# Minibinder variants against a bacteriocin transport accessory protein

A phenylalanine on a helix, flanked by acidic side chains, marked the modelled binding site on the target, a bacteriocin transport accessory protein from Lactobacillales. The 66-residue minibinder met this surface with two helices and the loop between them. All structures and binding changes described here were computed, and none was measured in the lab.

Target sequence: MTENIQPVSQEEFEDLIKEFKEVSPNVANSMLDEEEPKLLFIGRSTCQYSRKYLPKLIAALGEDVENTYFLNSENTATDDALADFRFEVGAKTVPSLVYVGGDGRFTNLAADSSNSVEDIKASIER

Starting binder sequence: NEEEREKEIIKTIERIIILIIWYIKAIKEAKEKPENKASDFSIEMIEKRFLKVLMKYLRRLRRLLQ

This is the structural model for those sequences.
Amino acid sequence: MTENIQPVSQEEFEDLIKEFKEVSPNVANSMLDEEEPKLLFIGRSTCQYSRKYLPKLIAALGEDVENTYFLNSENTATDDALADFRFEVGAKTVPSLVYVGGDGRFTNLAADSSNSVEDIKASIER
Amino acid sequence: NEEEREKEIIKTIERIIILIIWYIKAIKEAKEKPENKASDFSIEMIEKRFLKVLMKYLRRLRRLLQ
């Protein structure tokens, strides 16, 4: 229900994201080769659009949050592995939501901070 | 087997095509200010990363075609 979900602060983002499985860029890259696709949220607490998206993503995921991964985008300008991974999966912008791994190696779900909770659910379910 | 190898070749070519489309779109969008998302890639970064990822896929394709 998007009409009642407000953007979170940086501190709130940092607390909420602890429920996700945070991965390094190298681990995210290795996930591309795994047989089972995993859902990966790419964002950062310093991005207002990521802060708008995160509470809606959590509402869409429900209990599946604990099985969802997080890649922090903050250091993209200086971390080559992070930039390489993001470019490969088409995550030039944040927020991004990507299935990583499986038959096609990844599927970018085209996240947009204006998406409703229902839009996010539909993208995850494909 | 040969059928699986052919499937991997086609998949790799499809990924190269998608990468090129993303590159072209990314260069066009680098001058824009997206309203609902933050872009983290400068034109210089896009060009550097495109070449690096393209070469990865081209090397994979070359190995599959041997």
């Amino acid at each position: 229900m998007t009409e009642n979900i407000q953007p979170v602060s940086q501190e709130e983002f940092e607390d909420l994201i602890k429920e996700f499985k945070e991965v390094s860029p190298n681990v995210a890259n290795s996930m591309l080769d795994e047989e089972e696709p995993k859902l990966l949220f790419i964002g950062r607490s310093t991005c207002q659009y990521s802060r708008k998206y995160l509470p809606k993503l959590i509402a869409a995921l429900g209990e599946d949050v604990e099985n969802t991964y997080f890649l922090n985008s903050e250091n993209t300008a200086t971390d080559d592995a992070l930039a390489d991974f993001r470019f490969e999966v088409g995550a030039k912008t944040v927020p991004s939501l990507v299935y990583v791994g499986g038959d096609g190696r990844f599927t970018n779900l085209a996240a947009d901070s204006s998406n409703s909770v229902e839009d996010i659910k539909a993208s995850i379910e494909r | 087997n040969e059928e699986e190898r052919e499937k991997e070749i086609i998949k790799t070519i499809e990924r190269i095509i998608i990468l090129i489309i993303w590159y072209i779109k990314a260069i066009k969008e680098a001058k824009e200010k997206p309203e609902n998302k933050a872009s983290d890639f400068s034109i210089e970064m896009i060009e550097k990363r495109f070449l690096k990822v393209l070469m990865k896929y081209l090397r994979r394709l070359r190995r599959l075609l041997q």

## Trial 1: Y23F and K52R

Together, Y23F and K52R ranked higher than the start and became the working design. In the binder's first helix, Y23 had lacked a steady partner, whereas phenylalanine reached target F87. In the second helix, arginine kept the lysine's salt bridge to target D84 and added one to D80. Either the nonpolar contact or the wider charge pairing could have helped.

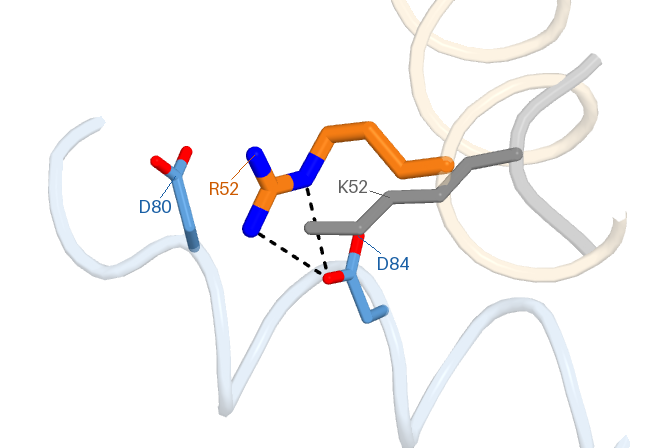
K52R beside target D80 and D84, with the old side chain gray, the new one orange and target residues blue. Here and below, any dashes link polar atoms that lie close in one sampled model; the discussion ignores those that don't recur across predictions.

## Trial 2: F41W

The loop mutation F41W scored below the working design and was dropped. Phenylalanine had nestled among target T76, A83, R86 and K92. Tryptophan traded T76 for F87 and hydrogen-bonded to the K92 backbone, but binder D40 lost its own backbone bond to that residue. The larger ring may have displaced the neighbouring loop.

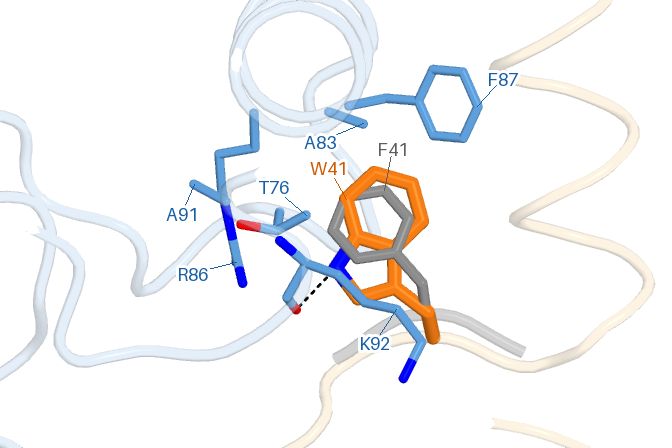
F41W among target T76, A83, R86, F87 and K92.

## Trial 3: R49H

R49H, in the second helix, ranked far higher and was carried forward. Arginine had formed salt bridges with target D80 and D84. Histidine gave these up but lay against D80, stayed on A83 and F87, and hydrogen-bonded to D84. A compact polar ring perhaps suited this boundary between acidic and nonpolar surface better than a long charged chain.

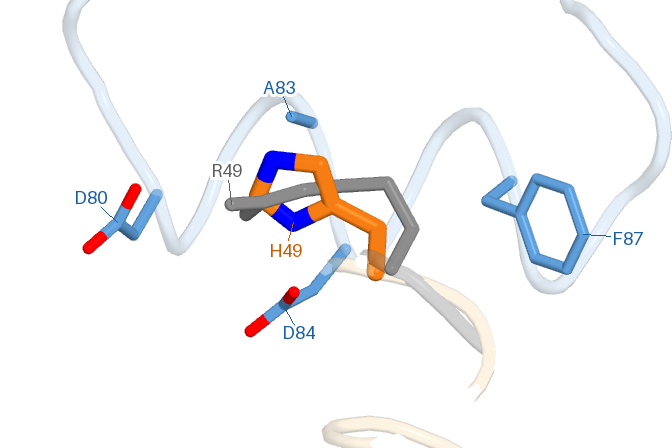
R49H with target D80, A83, D84 and F87.

## Trial 4: R60D

R60D left the ranking about unchanged and was not kept. Late in the second helix, arginine had paired with target D33 while sitting near the like-charged target R105. Aspartate made no lasting contact, so losing an attraction and a repulsion together may have cancelled out.

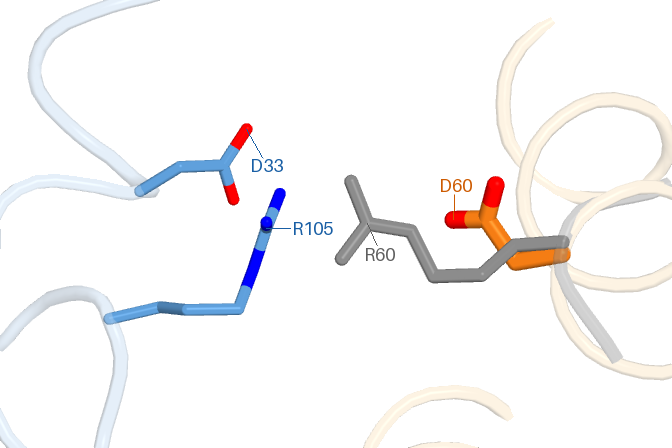
R60D near target D33 and R105.

## Trial 5: F50W and K56L

The second-helix pair F50W and K56L was predicted to weaken binding greatly and was discarded. Tryptophan still rested on target F87, but leucine lost the lysine's salt bridge to target E88 and hydrogen bond to N29. Binder W22 also slipped off target V89 and F106. The missing polar contacts, the added bulk or both could have been responsible.

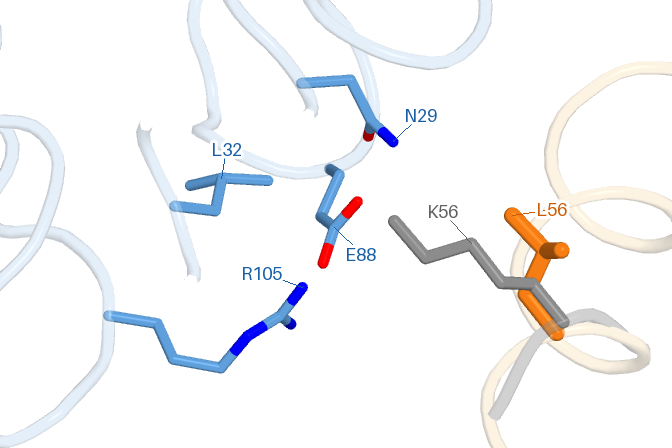
K56L with target N29, L32, E88 and R105.

## Trial 6: F41A

F41A came out far behind in the prediction, so phenylalanine stayed. Its ring had touched target T76, A83, R86, F87 and K92, and alanine held none of these. Binder D40 also lost its salt bridge to target R44, suggesting that the ring both filled a hollow and steadied the loop.

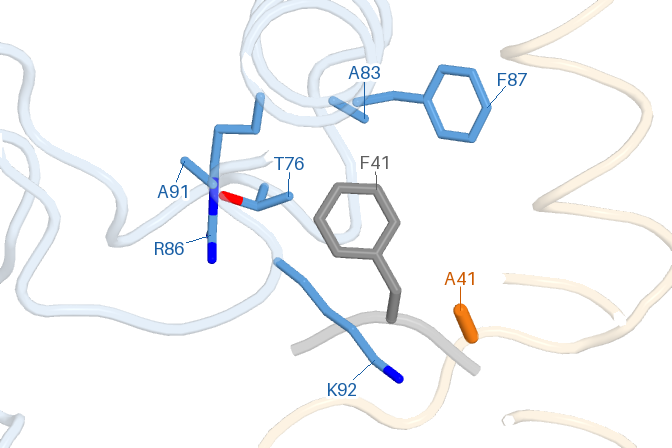
F41A facing target T76, A83, R86, F87 and K92.

## Trial 7: F41I

With F41I, the binder ranked far lower, and the working design stood. Of the ring's contacts, isoleucine retained only a glancing one with target K92. Hydrophobicity alone seemed insufficient, probably because a short, branched chain lacks the reach and flat face of a phenyl ring.

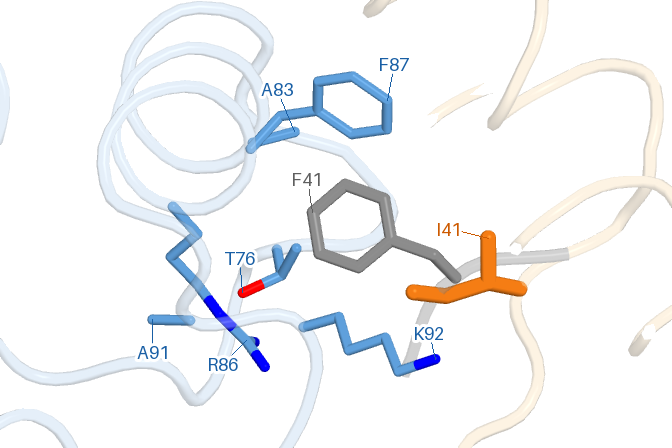
F41I amid target T76, A83, R86, F87 and K92.

## Trial 8: D40Y

D40Y scored far below the working design and was set aside. This loop aspartate had formed salt bridges with target R44 and R86 and a backbone hydrogen bond with K92. Tyrosine lay against target T76 and A77 instead, while binder F41 and M45 lost contact with T76. A bulky neutral ring apparently could not replace an acid beside the arginines.

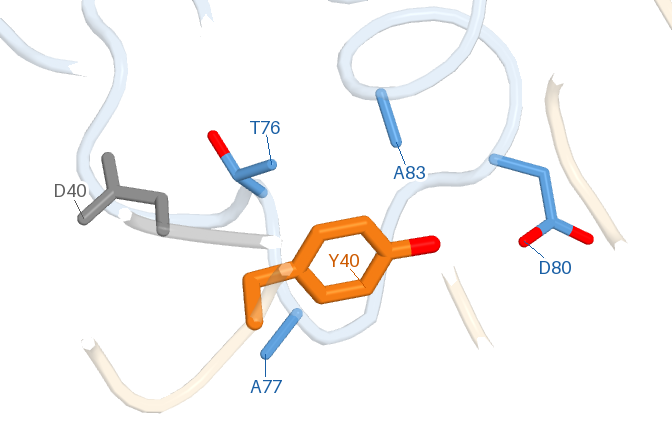
D40Y near target T76, A77, D80 and A83, with the old binder laid onto the new pose.

## Trial 9: H49F and K56F

Combining H49F and K56F put the binder far behind in the prediction, and neither was kept. Binder F49 touched target D84 and F87 but could not make histidine's hydrogen bond to D84. Binder F56 lost the lysine's links to target N29 and E88, and the pose shifted. Removing polar groups opposite this acidic helix was plausibly costly, though each mutation's share was unresolved.

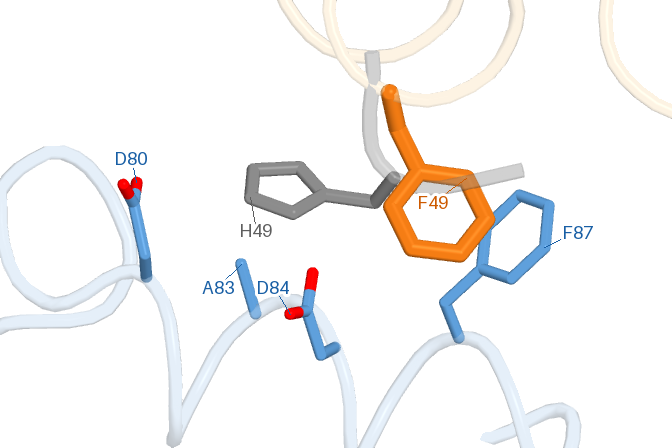
H49F beside target D80, A83, D84 and F87.

## Trial 10: K48Q and R52M

K48Q with R52M ranked about level with the working design and was not adopted. In the second helix, glutamine replaced a salt bridge to target D80 with a hydrogen bond. Methionine lost the arginine's bridges to target D80 and D84, only grazing the latter. These charges may have been dispensable, or new hydrogen bonds between binder N36 and target S113 may have compensated.

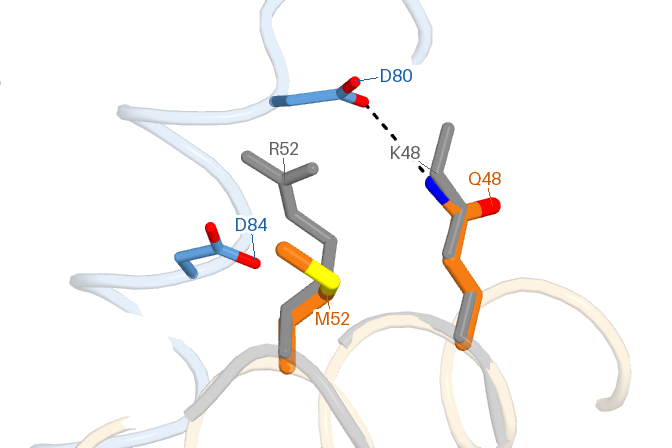
R52M and K48Q opposite target D80 and D84.

## Trial 11: I46P and Y57F

I46P and Y57F together ranked far lower and were dropped. Proline scarcely reached target F87, on which isoleucine had rested, and may have distorted the second helix. Further along, phenylalanine stayed against target E88 but lacked the tyrosine's hydrogen bond to it. First-helix contacts also rearranged, and the loss could not be assigned to either mutation alone.

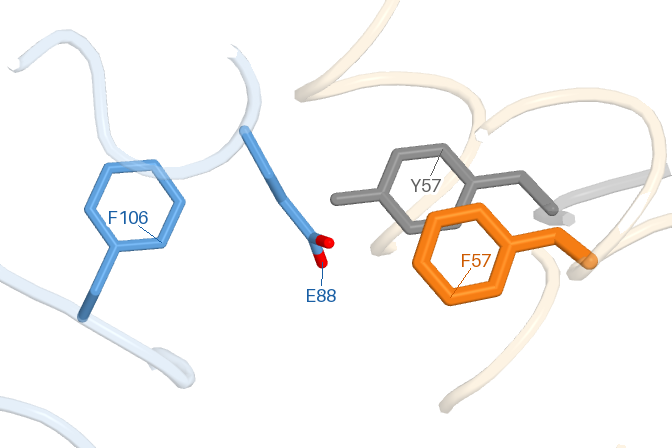
Y57F with target E88 and F106.

## Trial 12: W22Q

W22Q was predicted to strengthen binding and joined the working design. From the first helix, tryptophan had spread over target E88, V89, G90 and F106. Glutamine instead hydrogen-bonded to the E88 backbone. That bond or relief from crowding may have outweighed the lost nonpolar contact.

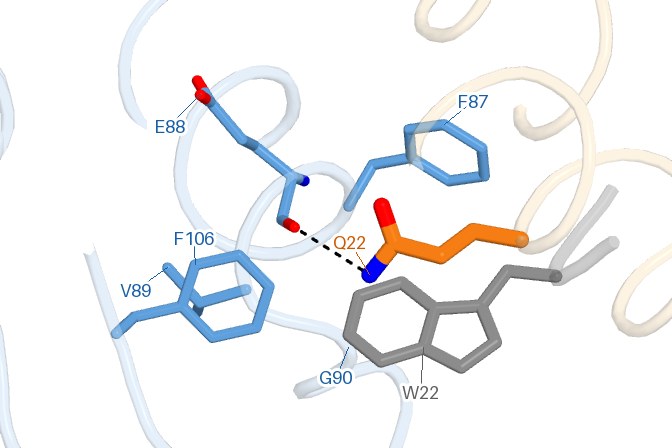
W22Q near target F87, E88, V89, G90 and F106.

## Trial 13: K11Y

K11Y made no clear difference to the ranking and was left out. The first-helix lysine had only brushed target R105, whereas tyrosine settled against it. This extra contact at the edge of the site apparently mattered little.

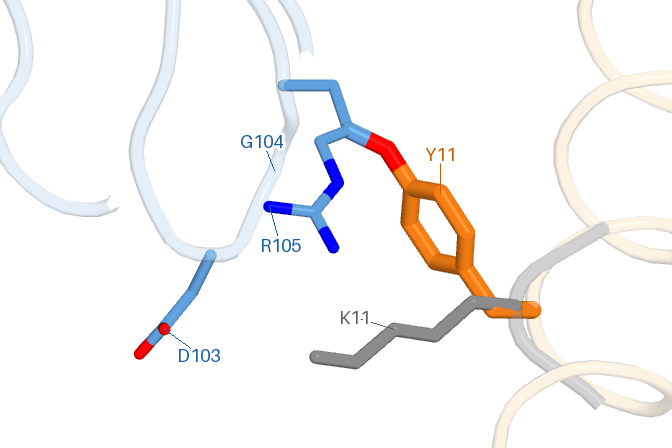
K11Y beside target D103, G104 and R105.

## Trial 14: F50I

F50I scored below the working design, which kept its phenylalanine. Both side chains touched target F87, but with isoleucine, binder L19 lost contact with that ring while binder I46 gained it. These exchanges did not clearly explain the drop, though ring-to-ring contact may have fitted better.

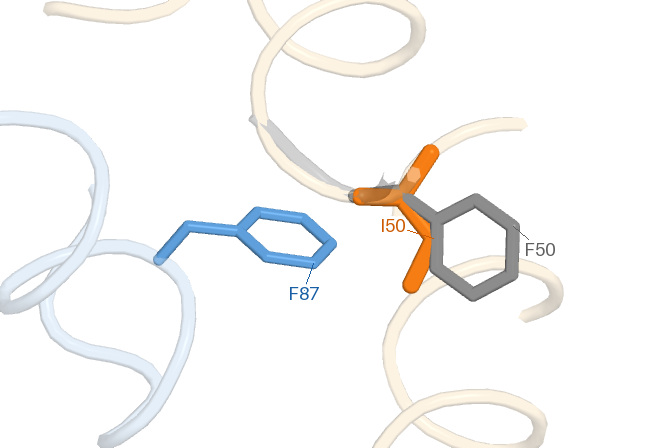
F50I against target F87.

## Trial 15: Q22I and D40E

The pair Q22I and D40E came out roughly even in the prediction and was not retained. Isoleucine exchanged the hydrogen bond to the target E88 backbone for nonpolar contact with F87 and F106. Glutamate preserved the salt bridges to target R44 and R86 and the backbone bond to K92. Both mutations seemed tolerated, unless opposing effects cancelled.

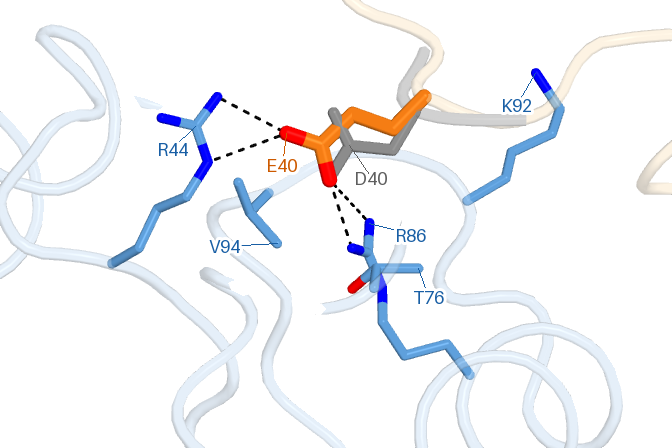
D40E with target R44, T76, R86, K92 and V94.

## Trial 16: F41Y

F41Y scored on a par with the working design, which remained unchanged. Tyrosine kept all the phenylalanine's contacts and added hydrogen bonds to the backbone of target A83 and F87. Those bonds may only have repaid the cost of burying a hydroxyl.

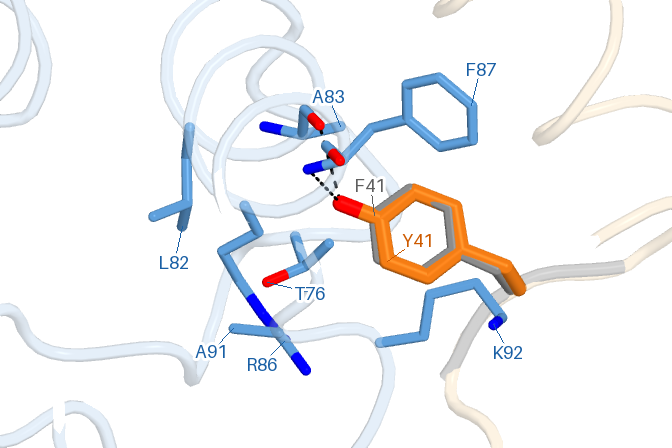
F41Y among target T76, A83, R86, F87 and K92.

## Trial 17: L19A and E35K

L19A with E35K came out ahead in the prediction, and both were kept. In the first helix, alanine largely gave up the leucine's contact with target F87, which binder V53 now reached. In the loop, glutamate had had no steady partner, and lysine lightly touched target D112. Repacking or a more suitable charge could have helped, but these faint contacts left the cause unclear.

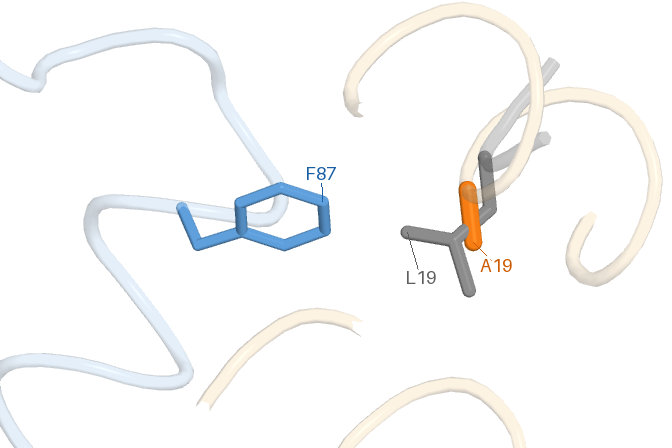
L19A near target F87.

## The design with L19A, W22Q, Y23F, E35K, R49H and K52R

The best design overall carried these six mutations and ranked far higher than the start, with a confidently predicted interface.

Final binder sequence: NEEEREKEIIKTIERIIIAIIQFIKAIKEAKEKPKNKASDFSIEMIEKHFLRVLMKYLRRLRRLLQ

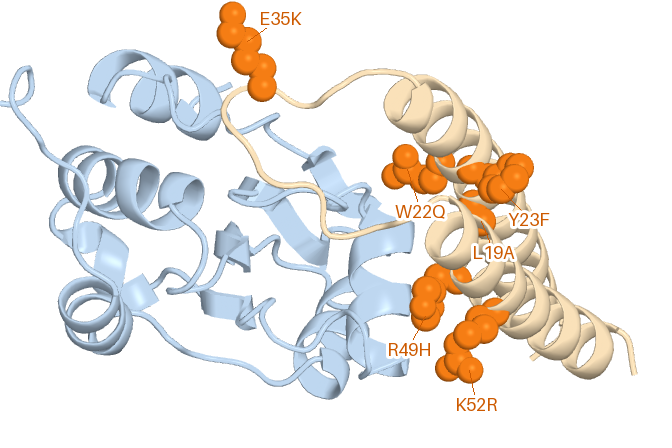
The final complex, with the target pale blue, the binder pale orange and side chains that differ from the start as orange spheres.

## What the predictions favored

In the binder's loop, the predictions favored an acid at position 40, facing target R44 and R86, and phenylalanine or tyrosine at 41. Backbone hydrogen bonds tied this loop to target K92, V94 and S113.

Around target F87, the preferred binder had phenylalanine at 50 and histidine at 49, which also hydrogen-bonded to target D84. Binder position 22 did better with glutamine than tryptophan, and isoleucine appeared acceptable. Binder K56 and Y57 supplied polar partners for target E88, though their value, like that of binder A19, F23, K35 and R52, was inferred only from paired mutations.

The predictions argued against a small, branched or oversized side chain at binder position 41, tyrosine at 40 and isoleucine at 50. Less certainly, they also disfavored proline at 46, phenylalanine at 49, tryptophan at 50 and nonpolar replacements at 56 and 57.